The target is an acylphosphatase from Planctomycetota, a small enzyme that hydrolyzes acyl phosphates. The site considered here spans the face of a helix and the strands beside it, and the binder is a nanobody of 115 residues.

Target sequence: MADTAKKIIYKGRVQGVGFRYTASRIADRYELKGYVKNLPDGSVEIFAQGHPDDIQDFIADLQETFAAHIRDREMHKQEPSGRYQGFGIAF

Starting nanobody: QLQLVESGGGLVQAGGSMRLSCAASRNTAAFEMGWHRQAPGKQRELVAKILLGNADYADSVKGRFTISRDNTKNTVYLQMNSLKVEDTAVYYCAAYDDLTSETYWGQGTQVTVSS

A model of the two together, with the target as the first chain:
Amino acid sequence: MADTAKKIIYKGRVQGVGFRYTASRIADRYELKGYVKNLPDGSVEIFAQGHPDDIQDFIADLQETFAAHIRDREMHKQEPSGRYQGFGIAF
Amino acid sequence: QLQLVESGGGLVQAGGSMRLSCAASRNTAAFEMGWHRQAPGKQRELVAKILLGNADYADSVKGRFTISRDNTKNTVYLQMNSLKVEDTAVYYCAAYDDLTSETYWGQGTQVTVSS
Repeated sequence: MADTAKKIIYKGRVQGVGFRYTASRIADRYELKGYVKNLPDGSVEIFAQGHPDDIQDFIADLQETFAAHIRDREMHKQEPSGRYQGFGIAF
Repeated sequence: QLQLVESGGGLVQAGGSMRLSCAASRNTAAFEMGWHRQAPGKQRELVAKILLGNADYADSVKGRFTISRDNTKNTVYLQMNSLKVEDTAVYYCAAYDDLTSETYWGQGTQVTVSS
């Protein structure tokens, strides 16, 4: 199946808790491309690109790790981008 | 593929309680999960849904039914209290996949509430 891409916004106590570092490690394990970054309003934005099953597993692992911190999420369909060769923390 | 198997249905007297379980074949933490029901001669209707611990309920069951999930067991529950004859239906577990817009359904479990 061709790669898909999603933008995910996590809300809650998600900054300053190791969220971005953990997200990047999980994303590497599933060979996802994209980024994770803090937003000025206190939320965290993730762009994840890869096989849909891998994105689903990434989401599950991240949400389980930070279950006590995440209050809400928004998910937006995105077009895949050729600009990302790996997954990194963006600023 | 995600497979869902409901259990816990059966016969119960009005005013009684029953707990339904929905076992998933894989981790469902990334999914919104829900319960629907279909009474004889009626359309299937949403009963309850849960995402990230946030639950939403149909008006007809608010205060009587509770949806919950245990991710360590890949299981979703529906606790049904103060059951009424009109709660008689086949209850279906659902998983909503935001990535593909697909809905996965279980086979259903019968709940019959007798007076």

All structures and outcomes here are computed, with effects on binding assessed by scoring the interfaces of predicted complexes. Residues are numbered sequentially along each chain, without an antibody numbering scheme.

At the start, the nanobody's CDR1 loop lies along the target helix from Q56 to E64. CDR2 meets the target around I70 to R73, while CDR3 reaches target R73 and a patch formed by K6, I55, Q56 and M75. Each mutant is made from, and compared with, the best design so far, called the reference.

## Mutant 1: A30G and T100I

In CDR1, A30 rests against target Q56, I59 and A60 and makes a backbone hydrogen bond with R73. In CDR3, T100 has no consistent partner. Together, A30G and T100I are computed to be favorable, and this mutant becomes the reference.

G30 makes backbone hydrogen bonds with target Q56 and R73, I100 meets target P52, and the binder's L99 now reaches target I59. Glycine may let the loop settle closer while isoleucine adds nonpolar contact, but their contributions cannot be separated.

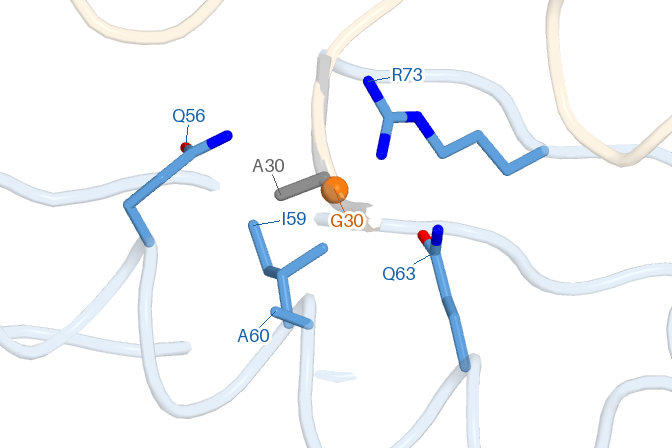
A30G beside target Q56, I59, A60, Q63 and R73, with the old side chain gray, the new residue orange and target residues blue. Each close-up shows one of several predicted models, with close polar atoms joined by dashes; the discussion ignores those that don't recur across predictions.

## Mutant 2: R26K and L99H

R26K replaces an arginine that forms salt bridges with target D53 and D57, and L99H replaces a leucine nestled among target K6, I55, Q56, I59 and M75. By the score, the mutant is far inferior.

It has no reliably predicted pose, so contacts cannot explain the result. Histidine may be too polar for this largely hydrophobic patch, or lysine less able to span two carboxylates.

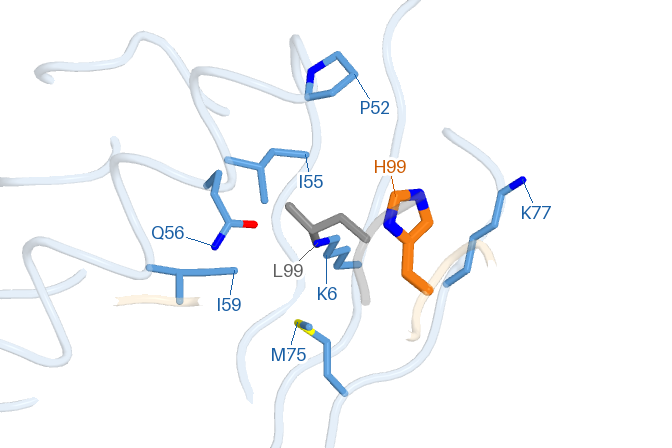
L99H among target residues including K6, I55, Q56, I59 and M75.

## Mutant 3: D98Q and I100F

The binder's D98 has a salt bridge with target R73 and a backbone hydrogen bond with target K6, while I100 touches target P52. Combining D98Q with I100F is computed to be strongly unfavorable.

The nanobody cannot be placed with confidence. Glutamine removes the charge that complements R73, a plausible cause, though the bulkier phenylalanine could also contribute.

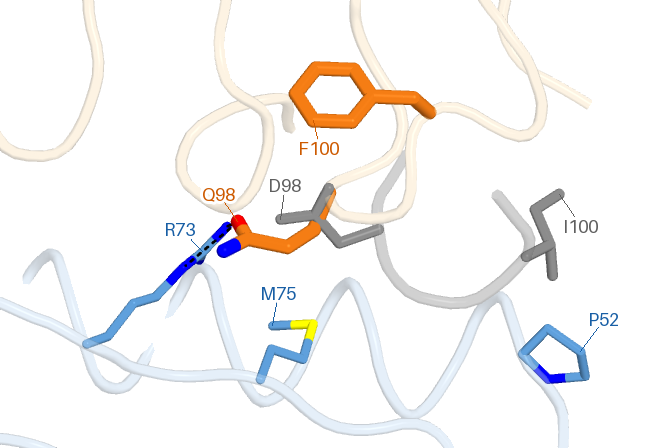
D98Q and I100F with target P52, R73 and M75.

## Mutant 4: D98E and I100D

D98E lengthens the acid facing target R73, and I100D puts another acid where isoleucine meets target P52. This pair is inferior by the score.

The pose is again uncertain. The loss is smaller than in the previous mutant, perhaps because position 98 stays negative, but glutamate's extra length or a charge beside proline may still carry a cost.

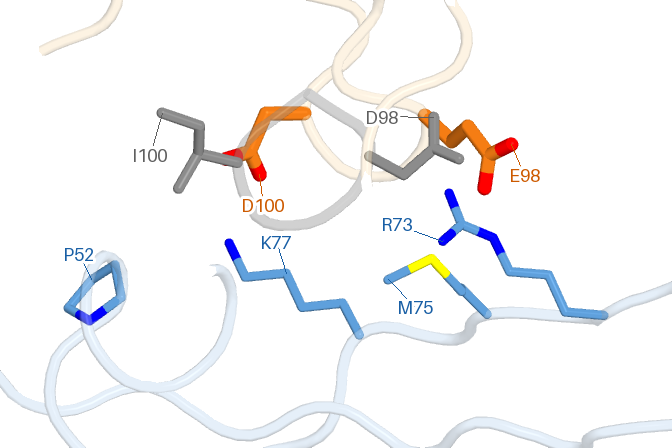
D98E and I100D with target P52, R73, M75 and K77.

## Mutant 5: D98S

On its own, D98S swaps the partner of target R73 and K6 for a small, neutral residue. The substitution is computed to be highly unfavorable.

No dependable pose emerges, but here the loss belongs to one position. Serine can form hydrogen bonds yet cannot form a salt bridge, which suggests that aspartate's charge matters.

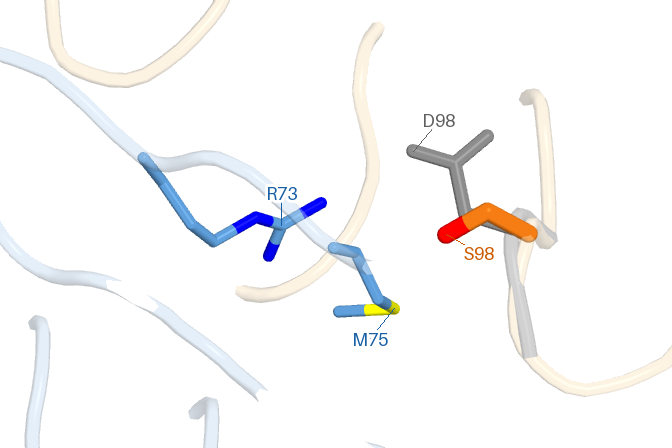
D98S next to target R73 and M75.

## Mutant 6: G30V and D97E

G30V adds a branched side chain where the binder's glycine makes backbone hydrogen bonds with target Q56 and R73. D97E extends a CDR3 residue that only grazes target Q56. The result is much inferior by the score.

With no trustworthy pose, the cause remains open. Valine may crowd the target helix, or the longer acid may disturb CDR3.

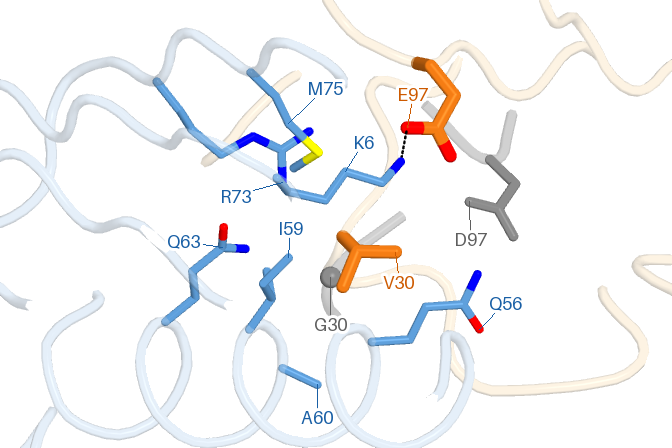
G30V and D97E amid target residues including Q56, I59, A60 and R73.

## Mutant 7: A29M and L99R

In CDR1, A29 lies against target A60 and E64 and has a backbone hydrogen bond with Q63. The binder's L99 occupies the patch around target I55 and I59. A29M with L99R is computed to be very unfavorable.

The prediction settles on no clear pose. Both side chains grow where room may be limited, and arginine would bring a charge into mostly nonpolar surroundings.

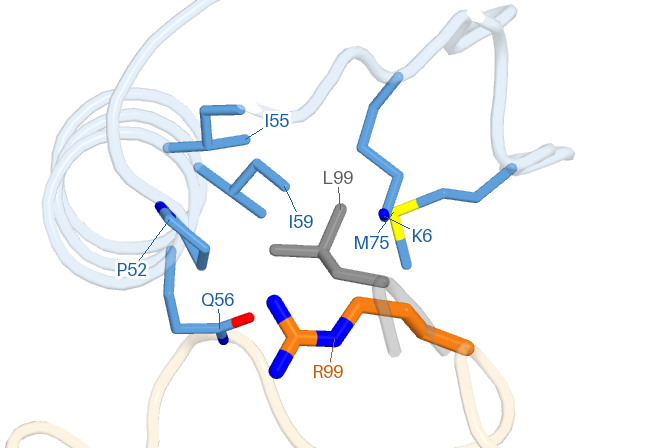
L99R with target K6, P52, I55, Q56, I59 and M75.

## Mutant 8: D98K and L99Y

D98K reverses the charge opposite target R73, while L99Y puts an aromatic ring where leucine contacts target I55, I59 and M75. The score marks this mutant as far inferior.

Its contacts cannot be read reliably. Repulsion between the new lysine and target R73 or K6 is plausible, as is a poor fit for tyrosine.

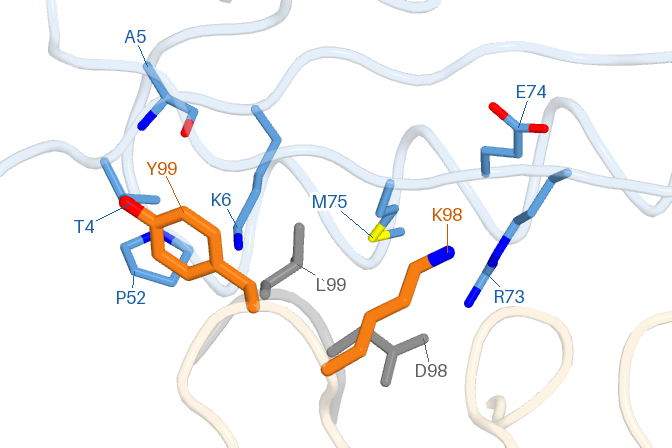
L99Y and D98K laid onto the reference pose, near target residues including K6, P52, R73 and M75.

## Mutant 9: R26Y

R26Y alone replaces the CDR1 arginine paired with target D53 and D57. It is computed to be strongly unfavorable.

There is no convincing pose to inspect. Tyrosine offers these acids no positive charge, which probably accounts for part of the loss, and its rigid ring may be hard to accommodate.

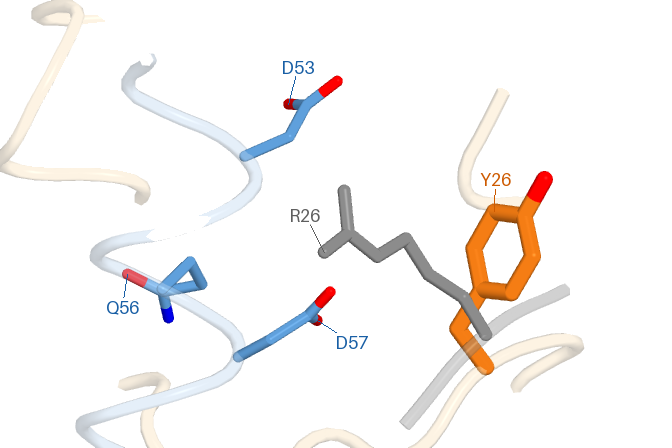
R26Y beside target D53, Q56 and D57.

## Mutant 10: N27V and L52H

The binder's N27 only brushes target A60 and E64, whereas its L52, in CDR2, sits against target Q63, I70, D72 and R73. With N27V and L52H, the design is greatly inferior by the score.

The binding mode is unresolved. Leucine has more contact to lose, making the polar histidine a natural suspect, but neither substitution is tested alone.

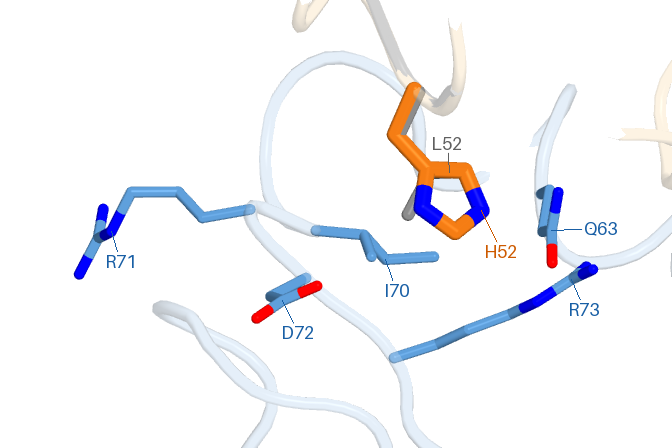
L52H laid onto the reference pose, with target Q63, I70, R71, D72 and R73.

## Mutant 11: N27R and S101D

The reference is still mutant 1. N27R puts a long, positive side chain where asparagine skims target A60 and E64, and S101D alters a CDR3 residue with no regular contact. The pair is computed to be favorable, and both substitutions are carried forward.

R27 lies across target A60 and forms salt bridges with D61 and E64. Elsewhere, the binder's D97 gains a hydrogen bond to target Q56, and D98 gains contact with target M75. D101 has no steady partner, so arginine's match with the acidic helix is the likelier explanation, though it is not isolated.

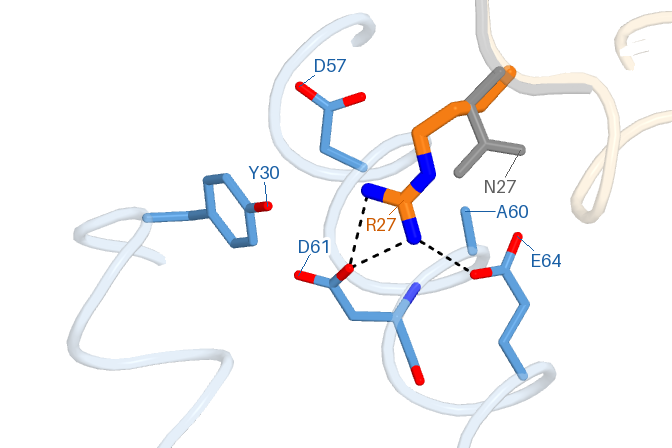
N27R with target Y30, D57, A60, D61 and E64.

## Mutant 12: A29V and D98L

In the new reference, A29 still contacts target A60 and E64, while D98 touches target M75 and keeps its backbone hydrogen bond with target K6. A29V plus D98L proves far inferior by the score.

No pose is well supported. Valine may be too wide against the helix, and leucine removes the negative charge near target R73 and K6.

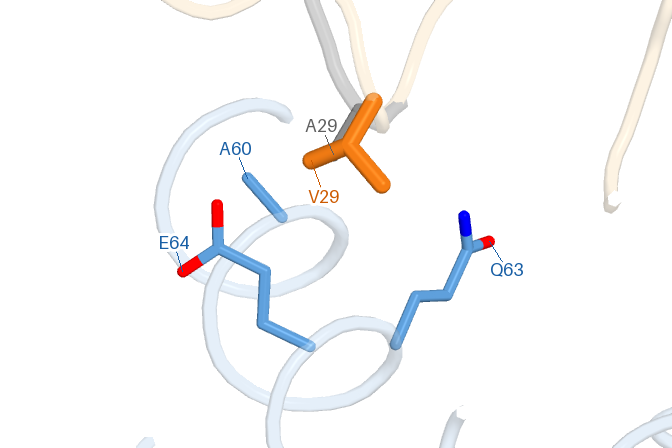
A29V beside target A60, Q63 and E64.

## Mutant 13: N54Y and D98V

N54Y replaces a CDR2 asparagine that hydrogen bonds to the backbone of target R71. D98V replaces the acid next to target K6 and M75. This combination is computed to be highly unfavorable.

The placement is too uncertain to interpret. The outcome resembles those of other mutants lacking an acid at position 98, so it says little about tyrosine at 54.

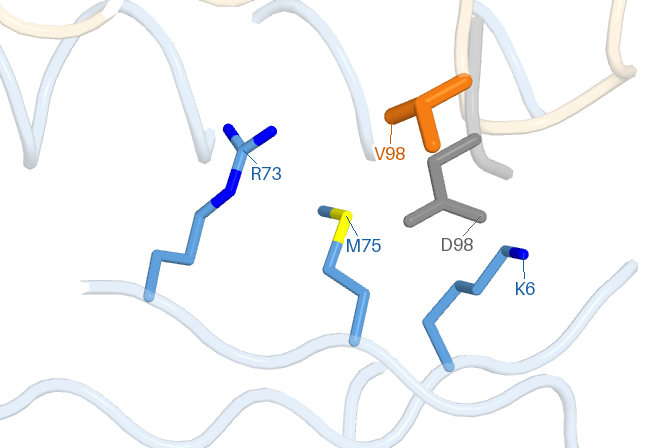
D98V with target K6, R73 and M75.

## Mutant 14: R26H

R26H exchanges the arginine bridging target D53 and D57 for a shorter, mostly neutral histidine. By the score, it is inferior to the reference.

H26 makes no lasting contact, and the hydrogen bond between the binder's D97 and target Q56 also disappears. Histidine probably lacks both the reach and the charge to engage the two acids.

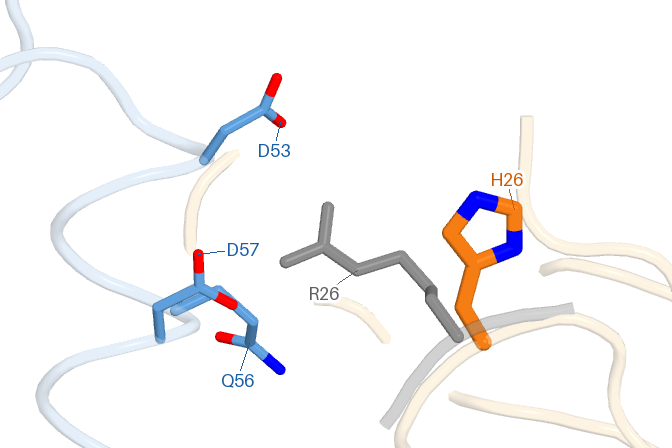
R26H near target D53, Q56 and D57.

## Mutant 15: R26L and G30A

R26L makes the partner of target D53 and D57 nonpolar. G30A restores the original alanine where glycine has a backbone hydrogen bond with target R73. Together they are computed to be unfavorable.

A30 keeps that bond and regains contact with target Q56, I59 and A60, but L26 finds no steady partner and I100 leaves target P52. The missing salt bridges are a likely cause, as with R26H, although alanine may play a part.

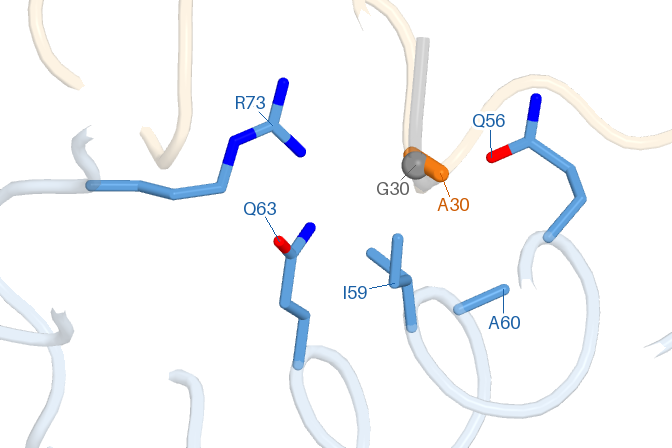
G30A with target Q56, I59, A60, Q63 and R73.

## Mutant 16: L99V

L99V shortens the side chain that contacts target K6, I55, Q56, I59 and M75, while keeping it hydrophobic. The mutant is superior by the score and becomes the reference.

V99 sits against target P52, I55 and Q56, and the binder's D98 recovers its salt bridge with target R73. Valine gives up some of leucine's reach, but its smaller size may let CDR3 seat the neighboring aspartate better.

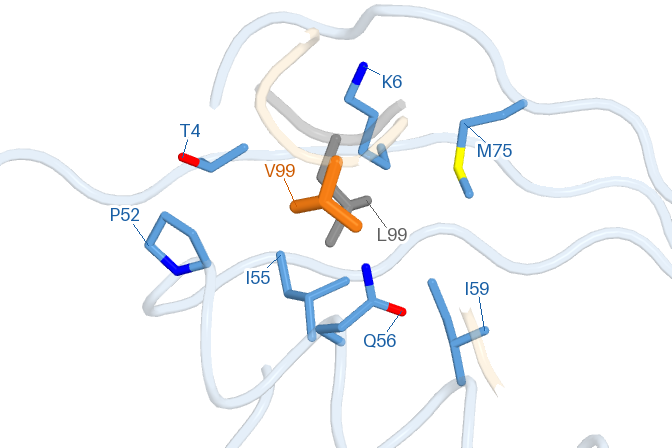
L99V among target T4, K6, P52, I55, Q56, I59 and M75.

## What the target asks of a binder

The best design is mutant 16, which carries N27R, A30G, L99V, T100I and S101D. It is far superior to the start by the score, and its interface is predicted with moderate confidence.

Final nanobody: QLQLVESGGGLVQAGGSMRLSCAASRRTAGFEMGWHRQAPGKQRELVAKILLGNADYADSVKGRFTISRDNTKNTVYLQMNSLKVEDTAVYYCAAYDDVIDETYWGQGTQVTVSS

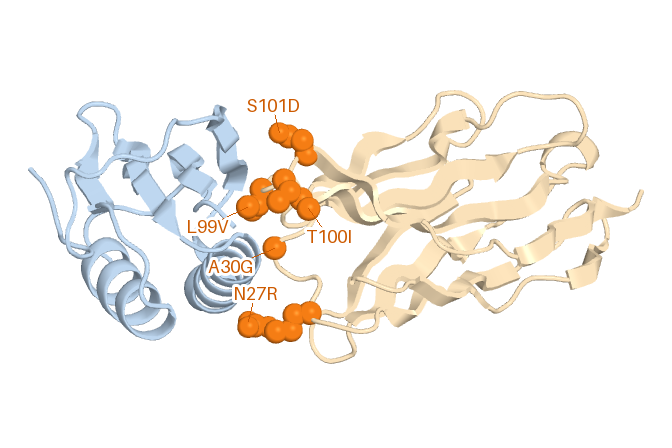
The final complex, with the target pale blue, the binder pale orange and side chains that differ from the start as orange spheres.

The predictions favor matching charges on both sides of the site. In CDR1, arginines at 26 and 27 face the acidic helix, pairing in the final model with target D53 and with D61 and E64, respectively. In CDR3, acids face the basic strand residues: D98 pairs with target R73, and D101, initially without a partner, ends up paired with target K6. The evidence is firmest for R26 and D98, where single substitutions lower predicted binding.

Between these charges, the predictions favor compact residues. Valine is preferred to leucine at binder position 99, and the best design has I100 on target P52, with A29 and G30 close to the helix. It also retains CDR2's nonpolar L52 and hydrogen-bonding N54. Apart from 99, these positions change only in pairs, so their preferences are less certain.

The predictions argue against removing the charge at binder positions 26 or 98 and, more tentatively, against bulk at 29 and 30 or polar, charged and aromatic side chains at 99. They favor a snug, small hydrophobic center, with arginines toward the target's helix and aspartates toward its strands.